The target is a bacterial HNH endonuclease.

Target sequence: MPIRAENRYFYPIDWPQLSRTIRFKRAKGRCETCGRRHLARVRVLPDGRWIDLAVGDAWRDRRGRHSAWPDIIEVSRGKISVVVLACCHRDRDPVNNHISNLAAWCQWCNLDADRPSQRRRAGMTIKMRRSIGDLFSGPYRRW

Starting binder sequence: SLEELLDEAMKENGDSDVIKVRLPDVEDGEELEVVFAGLPDFSKDEMLEILEEIKKEYVAPNQ

The predicted pose of the binder on its target:
Amino acid sequence: MPIRAENRYFYPIDWPQLSRTIRFKRAKGRCETCGRRHLARVRVLPDGRWIDLAVGDAWRDRRGRHSAWPDIIEVSRGKISVVVLACCHRDRDPVNNHISNLAAWCQWCNLDADRPSQRRRAGMTIKMRRSIGDLFSGPYRRW
Amino acid sequence: SLEELLDEAMKENGDSDVIKVRLPDVEDGEELEVVFAGLPDFSKDEMLEILEEIKKEYVAPNQ
Repeated sequence: MPIRAENRYFYPIDWPQLSRTIRFKRAKGRCETCGRRHLARVRVLPDGRWIDLAVGDAWRDRRGRHSAWPDIIEVSRGKISVVVLACCHRDRDPVNNHISNLAAWCQWCNLDADRPSQRRRAGMTIKMRRSIGDLFSGPYRRW
Repeated sequence: SLEELLDEAMKENGDSDVIKVRLPDVEDGEELEVVFAGLPDFSKDEMLEILEEIKKEYVAPNQ
């Protein structure tokens, strides 16, 4: 059941090969926004900070920049997840399959990109953006 | 089995862009949460391949 029926008409027949090329040849298995490695175990805090548990040398923010180290209580609120890269459309238009419009994104960066209406209401959604970080594993898209 | 877990997750999230599967994590007794976001990029067979690789690497300590 991979492709929603309404989106099926927009995806090219060779999409699996194109997706693999973008994710693993161009992006070399890393999210093109935050740098998370495909299939890495990461700990992710409710505020979006994360650390790669195999490499373990720095905590990073949602964009992959170095960030402050959490205290023990903050770490205990984190979840361990495995990074899964998807091939995503940057402008969210599934008809535009130029490789410049395709991105290899981890689940966190993909979901952040899917919320343009929430970004337009940024003043109203500052708490919601923090909660979305907490609720990444919650019911936002029927978890 | 992984296929049964995936089938249950797909049934529960059938009209969602996100499928979430929880695997037992052998370290600390925590669960590993695997999230397939950005559907429809993944076929069921590809999701099973990814879950099998994750299980092999992180979940099956019973050597």

All structures and binding effects described here were computed, so they are predictions rather than laboratory measurements.

## Variant 1

The binder received Phe36→Met + Ser43→Asp. Phe36, in its second strand, had packed against target Val84, while the loop residue Ser43 had no steady partner. The pair was predicted to be harmful, and the starting design remained the current lead.

Met36 still met Val84, and Asp43 only grazed target Pro2, Ile3, Arg8 and Pro16. The binder shifted, and its Glu27 and Glu30 lost their salt bridges to target Arg41 and Arg43, which may explain the setback.

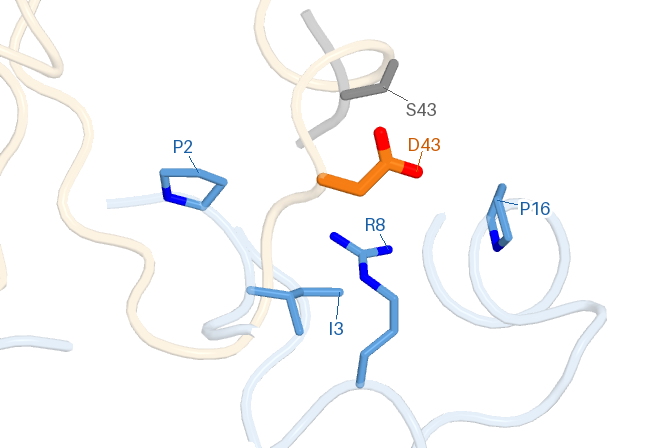
Ser43→Asp near target Pro2, Ile3, Arg8 and Pro16, with the old side chain gray, the new one orange and target residues blue. Each close-up shows one of several predicted models, with close polar atoms joined by dashes; the text follows the consensus of the predictions, so the two can differ.

## Variant 2

Asn13→Trp + Ala37→Thr changed a first-helix residue with no lasting target contact and a loop residue resting on target Gln107 and Leu111. This variant was predicted to be harmless, without improving on the current lead.

Trp13 found no partner. Thr37 kept the alanine's contacts and added packing and a hydrogen bond with target Asn110. Such a bond may do little more than replace one made to water.

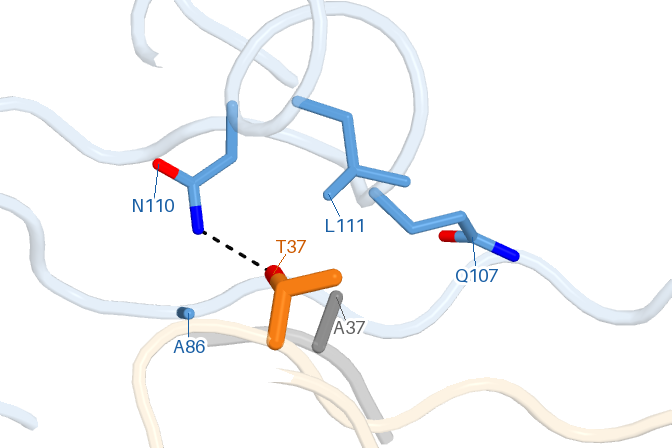
Ala37→Thr beside target Ala86, Gln107, Asn110 and Leu111.

## Variant 3

In Asn13→Phe + Phe36→Ala + Gly38→Ala, the original Asn13 had been free of the target, Phe36 had covered target Val84, and the loop residue Gly38 had brushed target Asn110. The combination was predicted to be harmful.

The variant could not be placed reliably on the target, so its contacts were unknown. Removing an aromatic ring or restricting a flexible glycine could each have been responsible.

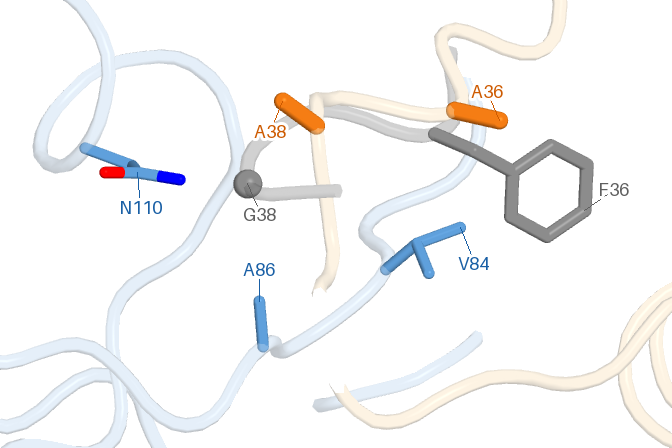
Gly38→Ala and Phe36→Ala laid onto the earlier design's pose, with target Val84, Ala86 and Asn110.

## Variant 4

Ile54→Gln put an amide in the binder's second helix, where isoleucine had packed on target Leu39 and Val82. The predicted effect was neutral, and the substitution was not kept.

Gln54 stayed against Val82 and hydrogen-bonded to target Arg41. As the binder shifted, its Asp25 lost a salt bridge to that arginine and its Tyr58 lost a hydrogen bond to the target Leu39 backbone. Gains and losses apparently cancelled.

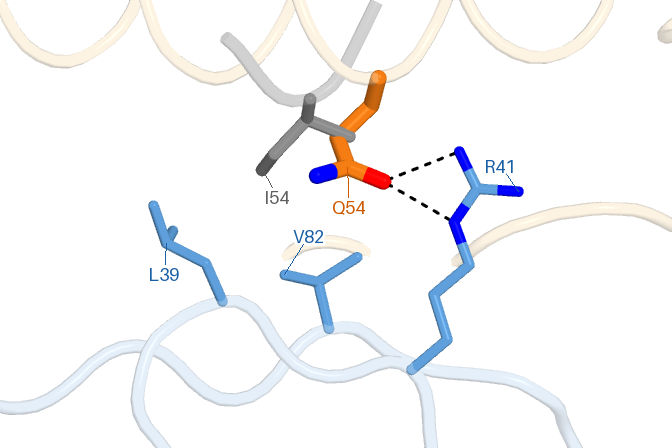
Ile54→Gln among target Leu39, Arg41 and Val82.

## Variant 5

Val35→Thr exchanged a methyl group for a hydroxyl in the second strand, where valine had leaned on target Gln107. It was predicted to be helpful, and this variant became the current lead.

Thr35 packed on the same glutamine, so the contacts did not explain the gain. Threonine retains the branched shape that favors strands and may have been better suited to a polar neighbor.

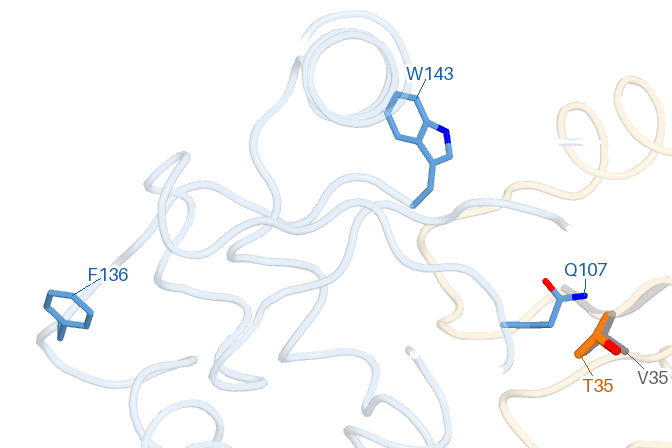
Val35→Thr with target Gln107, Phe136 and Trp143.

## Variant 6

Asp25→Arg + Pro40→Glu + Asp41→Ile altered the binder's loops. Asp25 had formed a salt bridge with target Arg41, and Pro40 had packed on target Tyr11. Binder Asp41 had hydrogen-bonded to target Trp15 and Ser19 and packed on Trp15 and Ala86. Together, the substitutions were predicted to be harmful.

In a shifted pose, Arg25 had no stable partner, Glu40 lay against target Asn7 and Tyr11, and Ile41 made only a backbone hydrogen bond to target Arg8. Losing well-placed carboxylates on an arginine-rich target was a likely cost, though no substitution could be singled out.

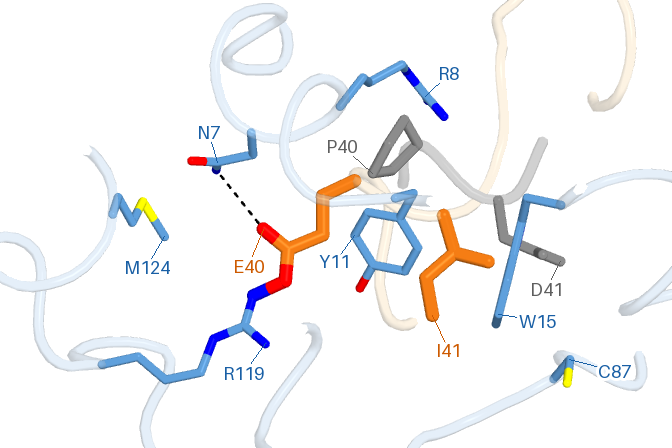
Asp41→Ile and Pro40→Glu near target Asn7, Arg8, Tyr11, Trp15 and Cys87.

## Variant 7

Asp15→Gly + Val26→Arg + Asp41→Glu combined changes at loop positions 15 and 26, which had no regular target contact, with a longer acid where Asp41 met target Trp15, Ser19 and Ala86. The set was predicted to be helpful and was carried forward whole.

Gly15 and Arg26 stayed unengaged. Glu41 preserved the aspartate's contacts, formed a salt bridge with target Arg23, and both packed on target Cys87 and hydrogen-bonded to its backbone. The extra reach was a plausible source of the gain, but it was not tested alone.

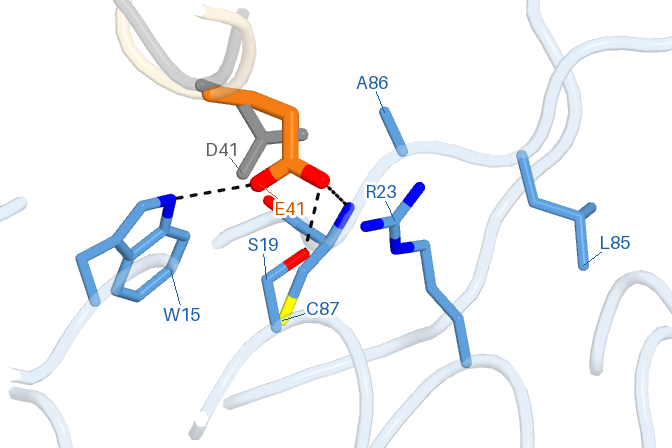
Asp41→Glu with target Trp15, Ser19, Arg23, Leu85, Ala86 and Cys87.

## Variant 8

Next came Lys20→Thr + Glu33→Tyr + Ser43→Thr. Neither Lys20, in the first strand, nor Ser43 had engaged the target steadily, whereas Glu33 had paired its backbone with target Ile80 and Val82. The changes were predicted to be harmless, and the current lead stood.

Tyr33 maintained the pairing, which depends on main-chain atoms, and laid its ring on target Lys79 and Ser81. Thr20 and Thr43 only skimmed target Arg142 and Arg8, respectively. The added contacts seemed too peripheral to matter in this pose.

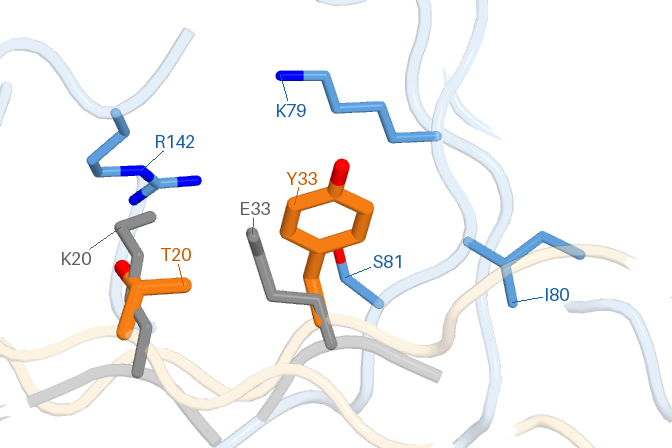
Glu33→Tyr and Lys20→Thr with target Lys79, Ile80, Ser81 and Arg142.

## Variant 9

Glu41→Asn + Tyr58→Asp replaced the glutamate that reached target Trp15, Ser19, Arg23, Ala86 and Cys87, along with a second-helix tyrosine. That tyrosine had packed on target Arg41 and Val82 and hydrogen-bonded to the backbone of target Leu39 and Arg41. This pair was predicted to be severely harmful.

Asn41, shorter and uncharged, held only Trp15 and the Cys87 backbone. Asp58 formed a salt bridge with target Arg41 but gave up the tyrosine's packing and backbone bonds. Weakening both anchors together probably outweighed the new ion pair.

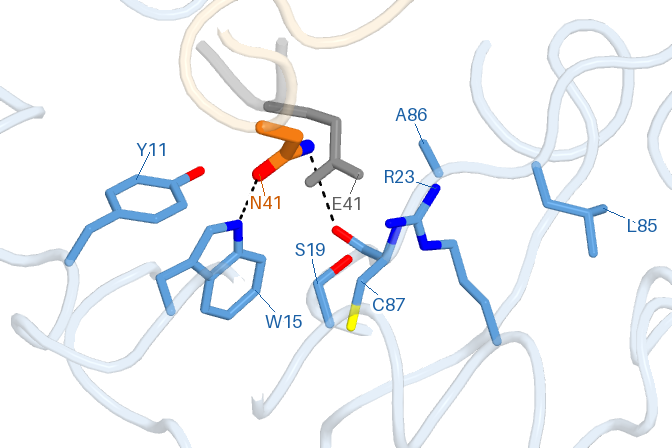
Glu41→Asn near target Trp15, Ser19, Arg23, Ala86 and Cys87.

## Variant 10

Leu5→Met changed a first-helix residue that had no consistent contact with the target. It was predicted to be harmless and was not adopted.

Met5 likewise stayed clear, as might be expected of a conservative exchange outside the interface. Elsewhere, binder Glu27 went from a salt bridge with target Arg41 to simple packing, at no evident cost.

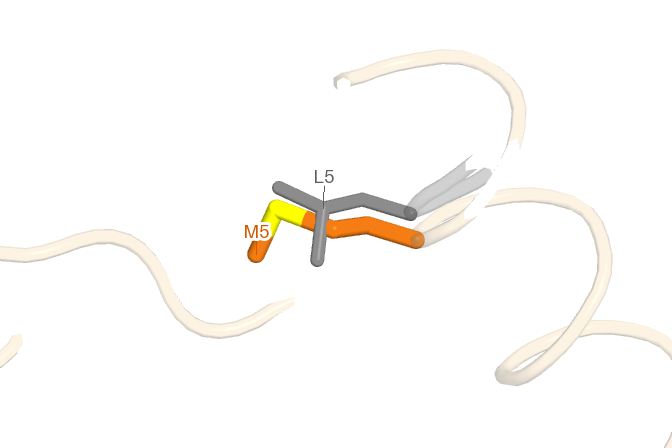
Leu5→Met, with no target residue close enough to be drawn.

## Variant 11

Gly14→Pro + Lys20→Thr + Ser43→Thr affected loop positions 14 and 43 and strand position 20, none of which had held the target steadily. The result was predicted to be neutral, leaving the current lead in place.

The binder moved, and Thr20 paired its backbone with target Met124 and Ile126 while packing on Thr125. The first helix also reached this segment, but binder Glu41 stopped packing on target Trp15. Pro14 and Thr43 stayed free. This arrangement appeared to be an alternative of similar worth.

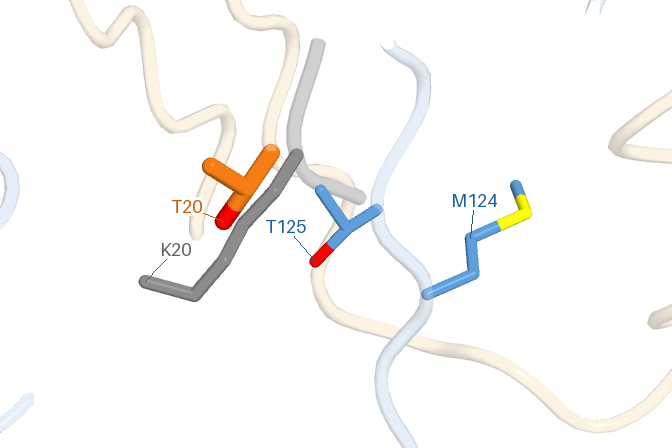
Lys20→Thr near target Met124 and Thr125, with the old binder laid onto the new pose.

## Variant 12

Glu33→Tyr + Ile50→Val changed the strand residue paired with target Ile80 and Val82 and shortened a second-helix residue that had packed on target Val84. Predicted to be helpful, this variant became the current lead.

Tyr33 kept the pairing and packed on target Lys79, Ser81 and Tyr140, while Val50 only grazed target Leu39 and Val84. The pose shifted, and the target's C-terminal tail now lay against the binder, with binder Leu2 on Trp143 and binder Leu5 on Arg141 and Trp143. This added surface probably drove the gain. Tyr33 had brought no benefit in variant 8 and Val50 was never tried alone, so neither could take sole credit.

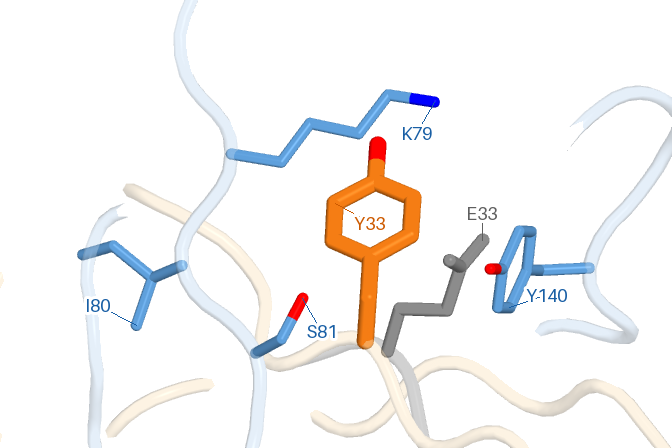
Glu33→Tyr with target Lys79, Ile80, Ser81 and Tyr140, the old binder laid onto the new pose.

## Variant 13

Lys20→Thr was now made alone. In the current lead, Lys20 hydrogen-bonded to the backbone of target Asp134 and Ser137, packed on Tyr140 and paired its own backbone with target Arg141. The substitution was predicted to be harmful.

Thr20 kept none of these contacts, and binder Glu8, Ala9 and Glu12 left Arg141 as the pose changed. Threonine presumably lacked the reach and terminal amine needed to secure the tail. A substitution tolerated in variants 8 and 11 thus became costly once the lysine had partners.

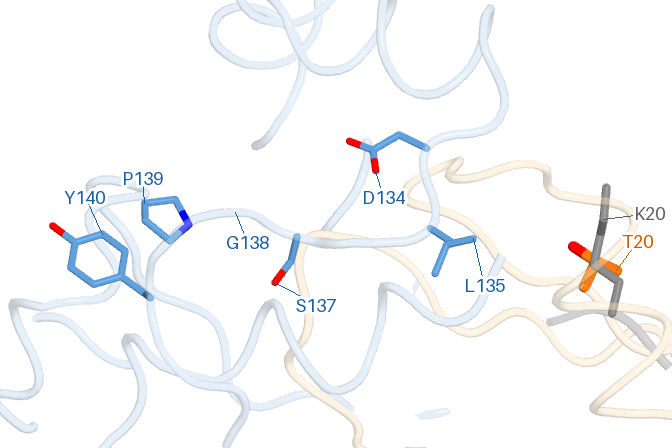
Lys20→Thr beside the target segment from Asp134 to Tyr140.

## Variant 14

Lys20→Thr + Ser43→Thr + Glu46→Asp replaced the same tail-binding lysine, the unengaged Ser43, and a second-helix glutamate that formed a salt bridge with target Arg23. This combination, too, was predicted to be harmful.

Thr20 again had no steady partner, and the binder shifted, pulling its Leu2 and Leu5 off the tail. Asp46 paired with target Arg8 instead of Arg23, and Thr43 brushed target Ile3 and Arg8. Given variant 13, losing the lysine may have been enough to explain the result.

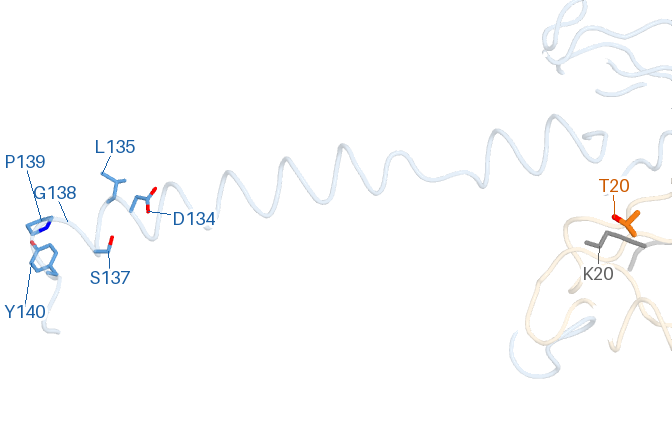
Lys20→Thr with target Asp134, Leu135, Ser137, Gly138, Pro139 and Tyr140.

## Variant 15

Gly14→Pro + Phe42→Leu changed a loop glycine that grazed target Met1 and a loop phenylalanine that packed on target Val84 and Ala86. The pair was predicted to be very harmful.

Leu42 reached only Ala86, and Pro14 had no stable contact. In the altered pose, binder Leu2 and Leu5 lost the tail and binder Asp17 lay near the like-charged target Asp114. Leucine may have been too small to span the hydrophobic patch. Proline could also have contributed, although it had been tolerated on an earlier lead in variant 11.

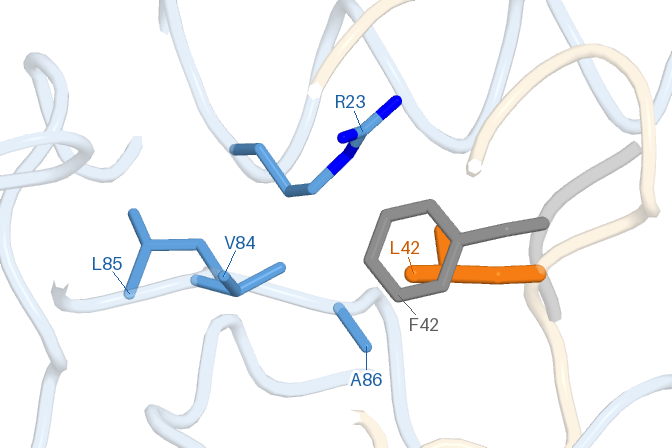
Phe42→Leu with target Arg23, Val84, Leu85 and Ala86.

## Variant 16

Ser43→Thr by itself added a methyl group to a loop residue without a lasting target partner. It was predicted to be harmless and was not retained.

Thr43 also remained free. Binder Glu46 lost its salt bridge to target Arg23, suggesting that this ion pair contributed little.

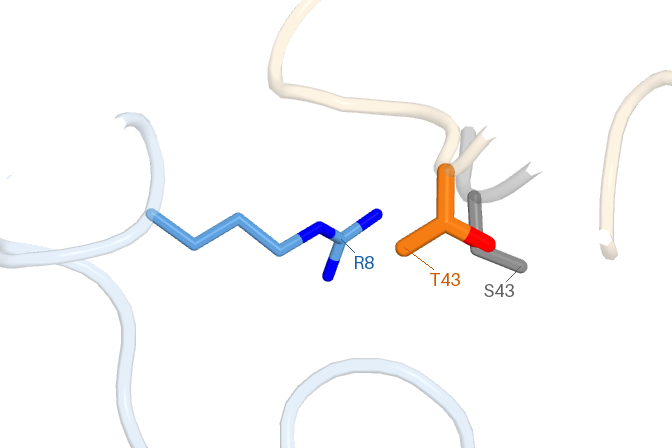
Ser43→Thr near target Arg8.

## Variant 17

Pro40→Ala removed a loop proline that packed on target Asn7, Arg8 and Tyr11. The change was predicted to be harmful, so the current lead was kept.

Ala40 made no steady contact. Binder Glu41 also left Tyr11, and binder Ala9 and Glu12 stopped packing on target Arg141. The proline ring probably both supplied contact surface and held the loop in shape.

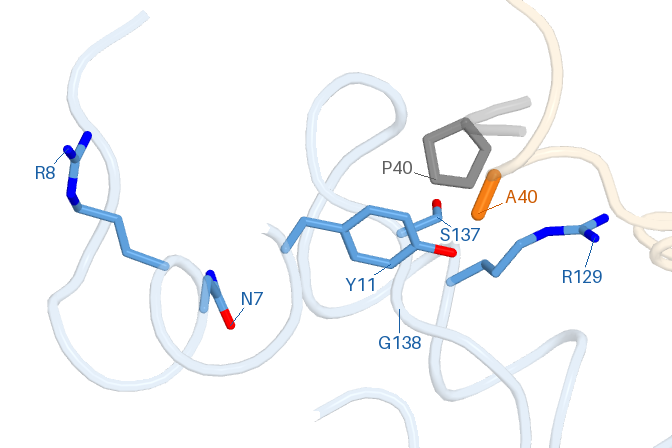
Pro40→Ala near target Asn7, Arg8, Tyr11, Arg129, Ser137 and Gly138.

## What the predictions favored

The best design was variant 12, carrying Asp15→Gly + Val26→Arg + Glu33→Tyr + Val35→Thr + Asp41→Glu + Ile50→Val. It was predicted to be a large improvement on the start, with a confidently modelled interface.

Final binder sequence: SLEELLDEAMKENGGSDVIKVRLPDREDGEELYVTFAGLPEFSKDEMLEVLEEIKKEYVAPNQ

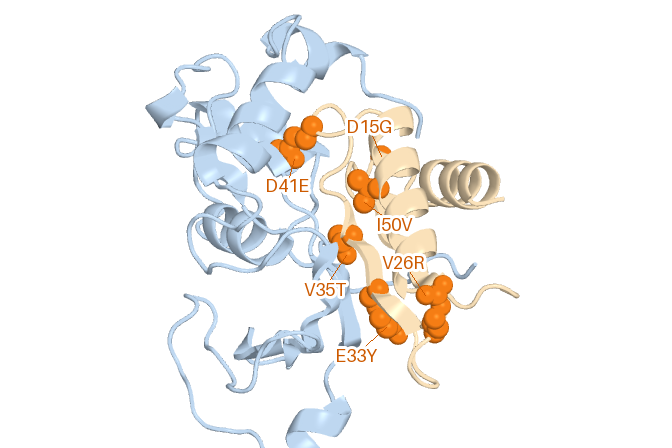
The final complex, with the target pale blue, the binder pale orange and side chains that differ from the start as orange spheres.

The predictions favored a binder strand paired with target Ile80 and Val82, flanked by hydrophobic side chains. Binder Leu32, Val34, Ile54 and Tyr58 covered Val82, while the rings of Phe36 and Phe42 covered Val84. Position 54 also accepted glutamine.

In the following loop, they favored proline at 40 and glutamate at 41, which in the final pose packed on target Tyr11 and formed a salt bridge with Arg130. Acidic binder residues at 25, 28 and 30 complemented target Arg41 and Arg43.

The target's tail was held by the binder's first helix, the long Lys20 and Arg22, the ring of Tyr33, and Thr35, whose hydroxyl suited its hydrogen bond to target Tyr140. Position 43 tolerated either serine or threonine.

The clearest changes to avoid were shortening Lys20 once it engaged the tail and removing Pro40. With less certainty, because they came in combinations, the predictions also disfavored giving up the aromatic rings at 36, 42 and 58 or the negative charges at 25 and 41.